The target is lipoate-protein ligase A from Pseudomonadota.

Target sequence: MIHVIAPDARADEDGCLSRACGGYSEESMSKHGEYKEPGGKLVVVDLVVSDGLLSEVRVSGDFFLEPDSALDVINTALSGSRADAGIDAWTATVRKALGDGTSLYGISAKGVAIAVDRALNGEHTP

Starting minibinder: LELYKRVLIRLGEEAVRELRRRVPEVPPSRFDRALGSFREFVEEMESKSEVELALRVFRSVNRNSLGKEYYPDVDRVARNFTRRFYREIRRLQ

Co-folded model of the target and the binder:
């Protein structure tokens, strides 16, 4: 009455069943970086690297930007940038996107780029 | 100028507490940092002409700290904060 399911062909599948649930975190792993300028405010960057590019960039923190739309401008400009471009390139990208007429309180374009770099270096991996 | 600073800080603290109640899933440290930045701005104010900027700073630091999905909550709280500030200043002068 008892059936034995130890055919050798099925033995290779044991560990697979629980892992084959497909719950593998094929996550677009969000990377996290933080930087606080001396005397400034905290900059937090969350991003994903996809195909060698920054994507889903979200800059946050306790800083002030004028006009209110400037944060979205930064996020959009950094998304699509090369992940290997480096701090100087990301700084230039942010500065170009902000243009004139944007006021930064407590942070700088370079500070944002440093936080991006820290996210990519994995100091705060998952 | 000191009266303005005191009222900004007091009502700002109350506004952040209201914001925390509205979005309890947000970690407390996000509110604390945003409030700290607002306080620092107010403490560095040199003129009453900076009050409108200070009120915008309150909204901005909370928006930037909480993130885009919470902008409606921040904006509501910030509008109420602004209204209460001018009402209180008028009453105290």
């Amino acid at each position: 009455m008892i059936h034995v399911i130890a055919p050798d062909a099925r033995a290779d599948e044991d560990g697979c069943l629980s892992r084959a649930c497909g719950g593998y975190s094929e996550e677009s792993m969000s990377k996290h970086g933080e930087y606080k300028e001396p005397g400034g405010k905290l900059v937090v960057v969350d991003l994903v690297v996809s195909d060698g590019l920054l994507s889903e960039v979200r800059v946050s923190g306790d800083f002030f930007l004028e006009p209110d739309s400037a944060l979205d401008v930064i996020n959009t400009a950094l998304s699509g940038s090369r992940a290997d471009a480096g701090i100087d390139a990301w700084t230039a990208t942010v500065r170009k996107a902000l243009g004139d007429g944007t006021s930064l309180y407590g942070i700088s374009a370079k500070g944002v780029a440093i936080a991006v770099d820290r996210a990519l270096n994995g100091e705060h991996t998952p | 100028l000191e009266l303005y600073k005191r009222v900004l800080i007091r009502l700002g603290e109350e506004a952040v507490r209201e914001l925390r109640r509205r979005v309890p899933e947000v970690p407390p440290s996000r509110f604390d940092r945003a409030l700290g930045s607002f306080r620092e701005f107010v403490e560095e104010m040199e003129s009453k002409s900076e009050v409108e900027l200070a009120l915008r700073v309150f909204r901005s630091v909370n928006r930037n700290s909480l993130g885009k999905e919470y902008y409606p909550d921040v904006d509501r709280v910030a509008r109420n904060f602004t209204r209460r500030f001018y009402r209180e200043i008028r009453r105290l002068q």

The structures here are computed, so every effect on binding is a prediction rather than a measurement.

The first mutant puts isoleucine in place of the binder's Ser60, a helix 3 residue that rests against the target's Phe64 and hydrogen bonds to the backbone of its Leu65. It is predicted to bind more weakly, so the starting sequence remains the working design. No reliable bound structure emerges, but isoleucine's side chain cannot form that hydrogen bond, which may be the cost.

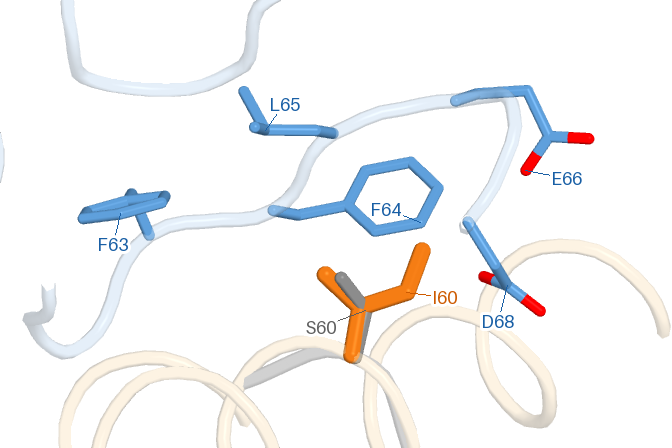
Isoleucine (orange) in place of binder Ser60 (gray), overlaid on the earlier pose, with target residues including Phe64 and Leu65 in blue. These views use one predicted model apiece and draw its polar contacts as dashes; the description keeps to bonds found in a majority of the models.

Next comes lysine in place of Arg33, which lies in the binder's helix 2 and leans on target Leu42 and Asp62. This mutant is predicted to bind more weakly. Its placement is uncertain, but since the charge is preserved, arginine's reach or broad, flat tip may be what matters.

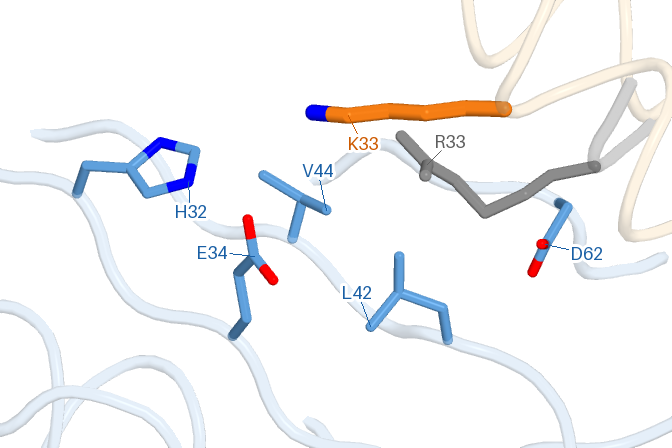
Lysine in place of binder Arg33, near target Leu42 and Asp62.

One position along, tyrosine goes in place of Ala34, which only grazes target Asp62. The prediction is weaker binding, with no dependable picture of the complex. There may be too little room here for an aromatic ring.

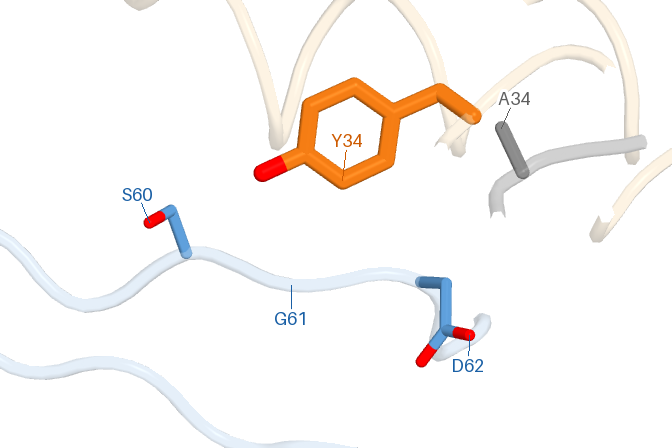
Tyrosine in place of binder Ala34, beside target Ser60, Gly61 and Asp62.

A combined mutant has leucine in place of Arg33, aspartate in place of Glu40, lysine in place of Arg59 and histidine in place of Ser60. Arg33 and Ser60 make the contacts described above, while Glu40 and Arg59 form salt bridges with target Lys41 and Asp68, respectively. The combination is predicted to bind more weakly. It finds no convincing fit, and no single edit can be blamed.

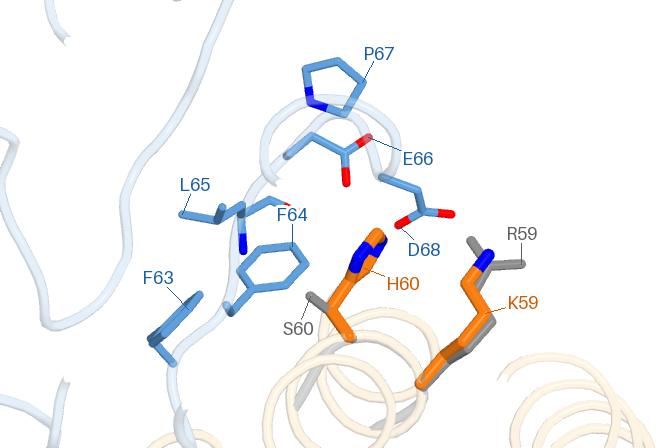
Histidine in place of binder Ser60 and lysine in place of Arg59, overlaid on the earlier pose near target Phe64, Leu65 and Asp68.

In helix 3, tyrosine goes in place of Val61, which sits against target Asp62 and Phe64. This mutant is predicted to bind more weakly. Its contacts are unclear, though a large ring could crowd a space that accommodates valine.

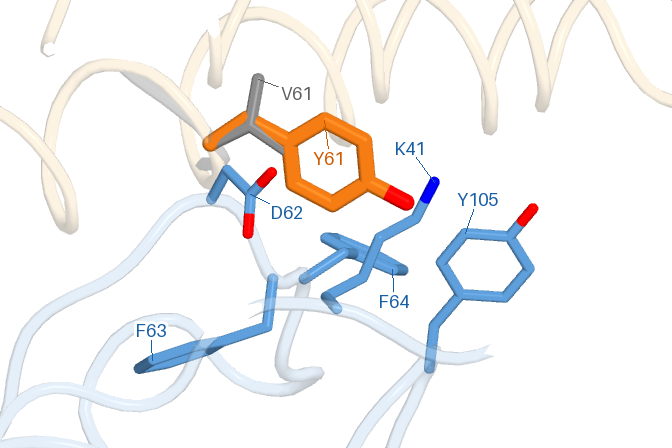
Tyrosine in place of binder Val61, overlaid on the earlier pose near target Asp62, Phe63 and Phe64.

Isoleucine in place of Val61 changes the same contact with target Asp62 and Phe64. The mutant is predicted to bind more tightly and becomes the working design. Ile61 touches Asp62 but no longer Phe64, and binder Ser37 loses its hydrogen bond to the Asp62 backbone. A little more hydrophobic bulk may fit better, but the contacts do not explain the gain.

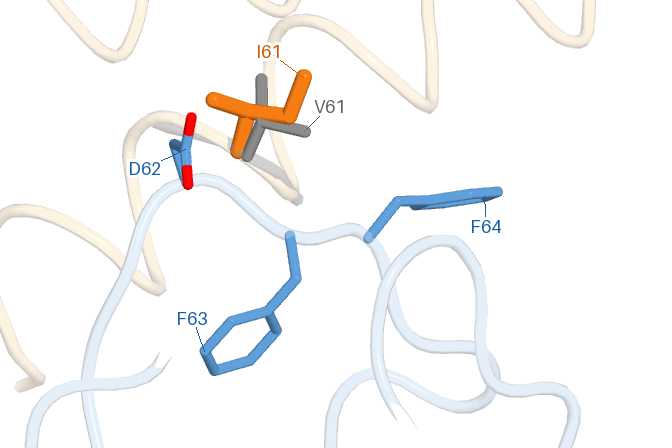
Isoleucine in place of binder Val61, with target Asp62, Phe63 and Phe64.

Farther along helix 3, glutamine goes in place of Ser65, whose backbone hydrogen bonds to the backbone of Gly61 in a target loop. Predicted binding is much weaker, and the complex cannot be modeled with confidence. Where the main chains come this close, a long side chain may be hard to accommodate.

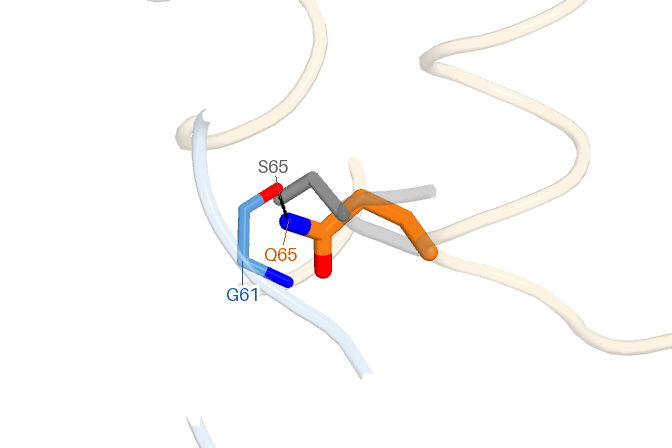
Glutamine in place of binder Ser65, next to target Gly61.

Another mutant has glutamine in place of Ser60, the binder residue that meets target Phe64 and the Leu65 backbone. It is predicted to bind much more tightly, and the edit joins Ile61 in the working design. Gln60 keeps the serine's interactions and also nestles against target Leu65 and Asp68. It probably helps by covering more surface while still offering the side-chain hydrogen bonding that isoleucine lacks.

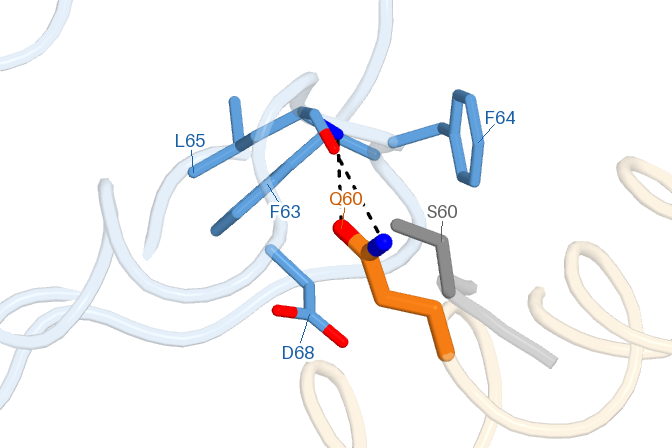
Glutamine in place of binder Ser60, with target Phe64, Leu65 and Asp68.

In a binder loop, glycine goes in place of Val26, which has no lasting contact with the target. This mutant is predicted to bind more tightly, so the edit is kept. Gly26 makes no lasting contact either. The effect may be indirect, perhaps through a more flexible loop that lets the helices settle.

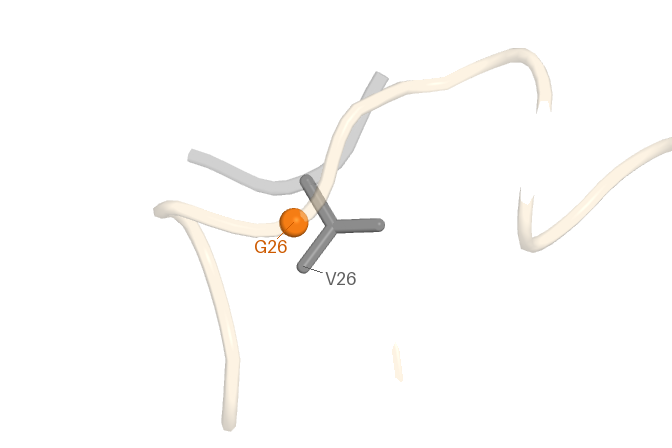
Glycine in place of binder Val26, with no target residue near enough to show.

Back in helix 2, tyrosine goes in place of Ser37, which now hydrogen bonds to target Lys41 and Asp62 and lies against the latter. The mutant is predicted to bind much more weakly. No trustworthy pose results, but tyrosine carries its hydroxyl far from the backbone and probably overshoots the partners that serine reaches.

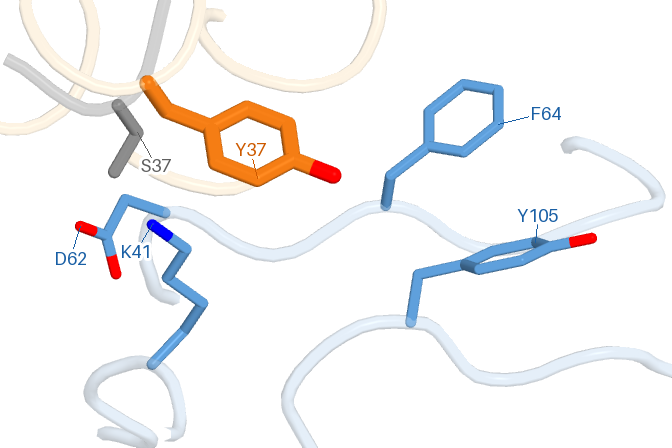
Tyrosine in place of binder Ser37, among target Lys41, Asp62, Phe64 and Tyr105.

The next mutant combines histidine in place of Arg33, threonine in place of Ala34, isoleucine in place of Asn64 and threonine in place of Ser65. The old residues all meet the target around its Gly61 to Phe63 loop, where binder Asn64 hydrogen bonds to the Gly61 and Phe63 backbones and touches Phe63 and Leu71. Binding is predicted to be much weaker, with no clear docking arrangement. Losing asparagine's amide is one plausible cause, though the edits cannot be separated.

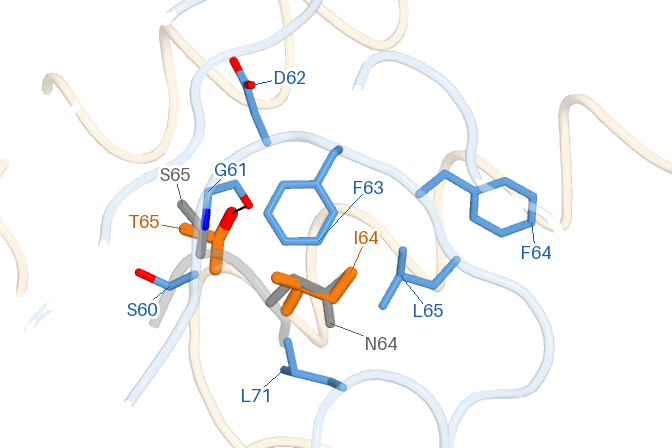
Isoleucine in place of binder Asn64 and threonine in place of Ser65, near target Gly61, Phe63 and Leu71.

Asparagine in place of Gln60 shortens the side chain lying against target Phe64, Leu65 and Asp68. Predicted binding is about the same, and the working design keeps glutamine. Asn60 packs less widely, but holds on to Phe64 and the Leu65 backbone and hydrogen bonds to Asp68. Binder Leu53 and Ile61 also regain contact with target Phe64, and binder Arg56 pairs with target Glu66. These gains and losses may cancel.

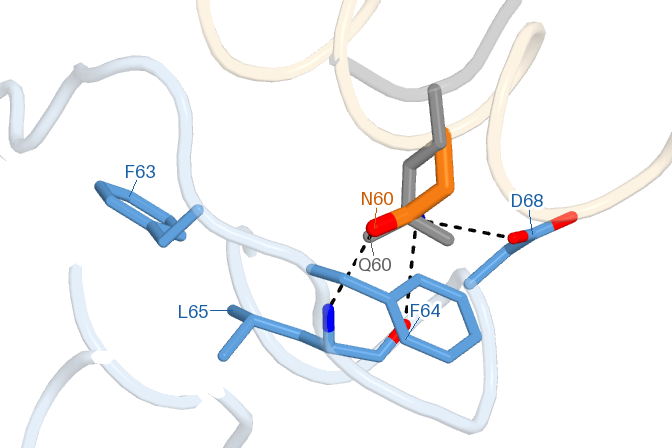
Asparagine in place of binder Gln60, with target Phe64, Leu65 and Asp68.

Asparagine in place of Gln60 then appears alongside proline in place of Glu52, threonine in place of Ser65 and arginine in place of Lys68. Glu52 has no consistent target partner, Ser65 bonds to target Gly61, and Lys68, in helix 4, forms a salt bridge with target Asp72. This mutant is predicted to bind more tightly, and all four edits enter the working design.

Asn60 touches target Phe64 and Leu65 and hydrogen bonds to Asp68 and the Leu65 backbone. Thr65 keeps the main-chain link to Gly61 and adds a hydrogen bond to that residue's backbone, presumably through its hydroxyl. Arg68 preserves the salt bridge, while Pro52 has no regular target contact. Elsewhere, binder Ser37 recovers its bond to the target's Asp62 backbone, Arg56 its bridge to Glu66, and Ile61 its contact with Phe64. The richer polar network may explain the gain, but the credit belongs to the set.

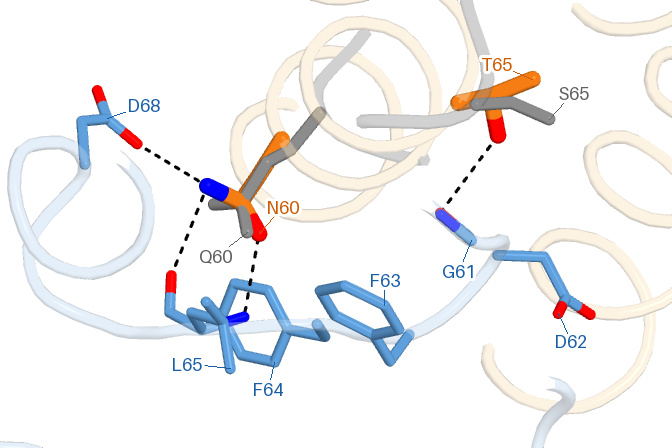
Asparagine in place of binder Gln60 and threonine in place of Ser65, with target Gly61, Phe64, Leu65 and Asp68.

Now tyrosine goes in place of Ile61, which rests on target Asp62 and Phe64. The mutant is predicted to bind much more weakly. Tyr61 keeps those contacts and reaches target Phe63 too, while binder Ser37 loses its bond to the Asp62 backbone. That bond also disappears with the favorable isoleucine edit, so crowding by the ring is a likelier explanation than the lost bond alone.

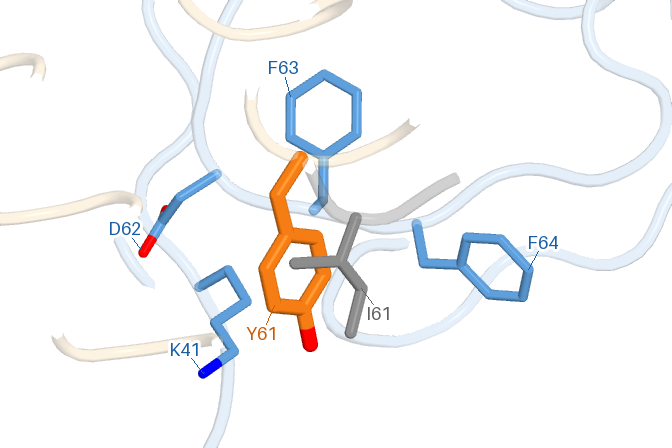
Tyrosine in place of binder Ile61, with target Asp62, Phe63 and Phe64.

Tyrosine in place of Ala34 is tried on the current working design, where the alanine still just brushes target Asp62. Predicted binding is much weaker, and the binder has no well-defined position on the target. As before, the ring may simply be too large.

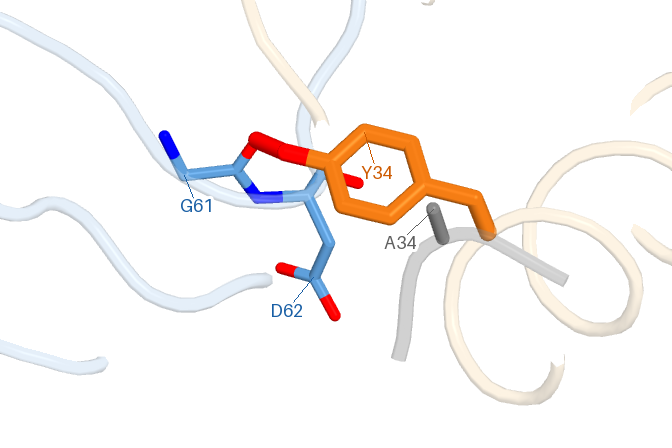
Tyrosine in place of binder Ala34, beside target Gly61 and Asp62.

Also in helix 2, tryptophan goes in place of Glu40, the salt bridge partner of target Lys41. This mutant is predicted to bind much more weakly. The modeled complex is unreliable, but trading a complementary charge for a bulky, neutral ring is a likely cause.

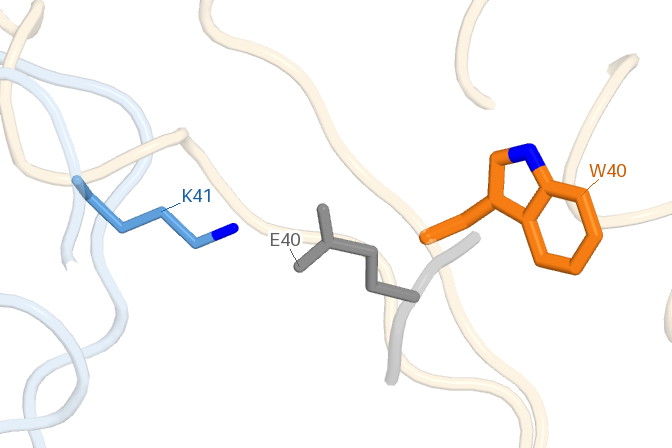
Tryptophan in place of binder Glu40, overlaid on the earlier pose next to target Lys41.

In helix 3, histidine goes in place of Arg56, which forms a salt bridge with target Glu66. Predicted binding is essentially unchanged, and arginine stays. The binder shifts on the target, with His56 hydrogen bonding to Glu66 and touching Phe64, which may make up for the lost charge pair.

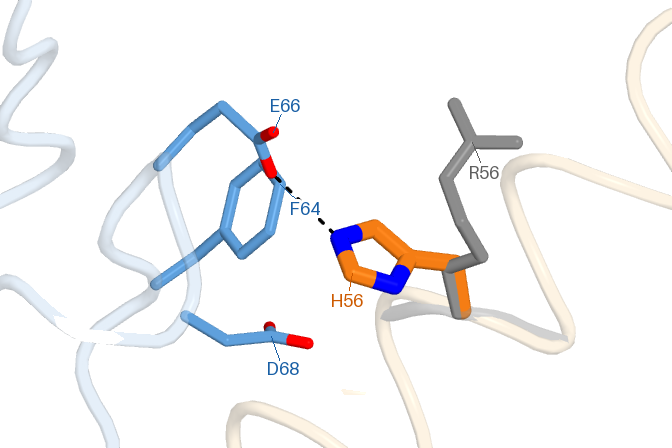
Histidine in place of binder Arg56, with the old binder overlaid on the new pose near target Phe64, Glu66 and Asp68.

Proline in place of Arg56 alters the same partner of target Glu66. This mutant is predicted to bind much more weakly. Pro56 makes no sustained contact with the target, so unlike histidine it seems to offer nothing in exchange for the salt bridge. It may also distort the helix.

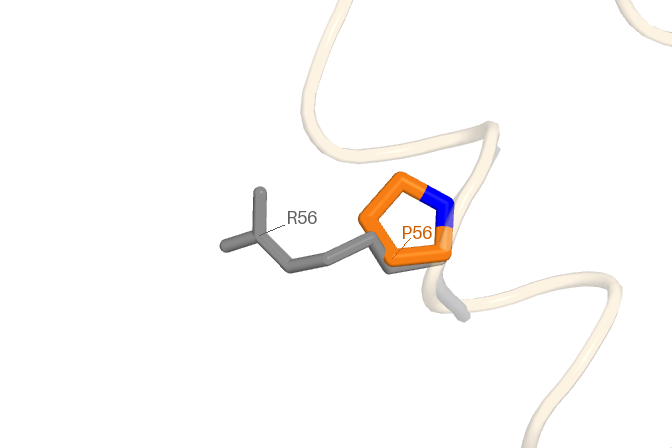
Proline in place of binder Arg56, with the old binder overlaid on the new pose and no target residue near enough to show.

The best design overall carries Gly26, Pro52, Asn60, Ile61, Thr65 and Arg68. It is predicted to bind much more tightly than the starting minibinder, and its interface is modeled with confidence.

Final sequence: LELYKRVLIRLGEEAVRELRRRVPEGPPSRFDRALGSFREFVEEMESKSEVPLALRVFRNINRNTLGREYYPDVDRVARNFTRRFYREIRRLQ

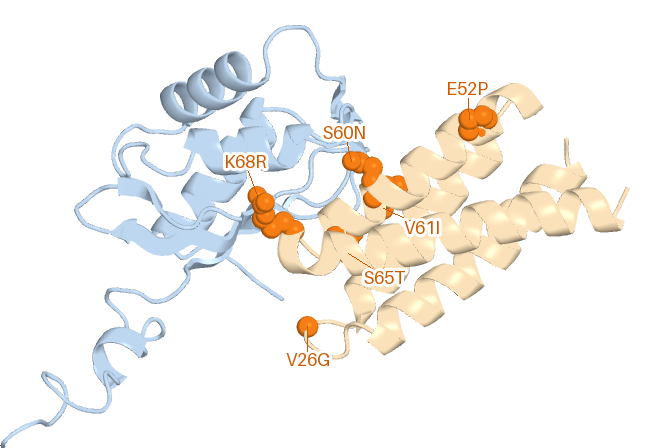
The final complex, with the target in pale blue, the binder in pale orange and the side chains changed from the start as orange spheres.

Against this target, the predictions favor a binder helix that covers Phe64 and hydrogen bonds to the nearby target backbone. Binder Leu53, Val57 and Ile61 supply the hydrophobic surface, with position 61 preferring isoleucine to valine or tyrosine. Position 60 favors an amide, either glutamine or asparagine, that can bond to the backbone of target Leu65. Binder Asn64 and a small hydroxyl-bearing residue at 65 hold the target loop around Gly61. On helix 2, the predictions favor keeping Arg33 and the small Ala34 and Ser37 next to target Asp62.

Complementary charges surround this center, pairing binder Glu40 with target Lys41, Arg56 with Glu66, Arg59 with Asp68, Arg68 with Asp72, and Glu69 with Arg58. Histidine serves about as well at 56, and glycine is favored over valine at loop position 26 despite making no steady contact. The predictions argue against large aromatic rings at binder positions 34, 37, 40 and 61, and against lysine at 33, isoleucine at 60, glutamine at 65 and proline at 56.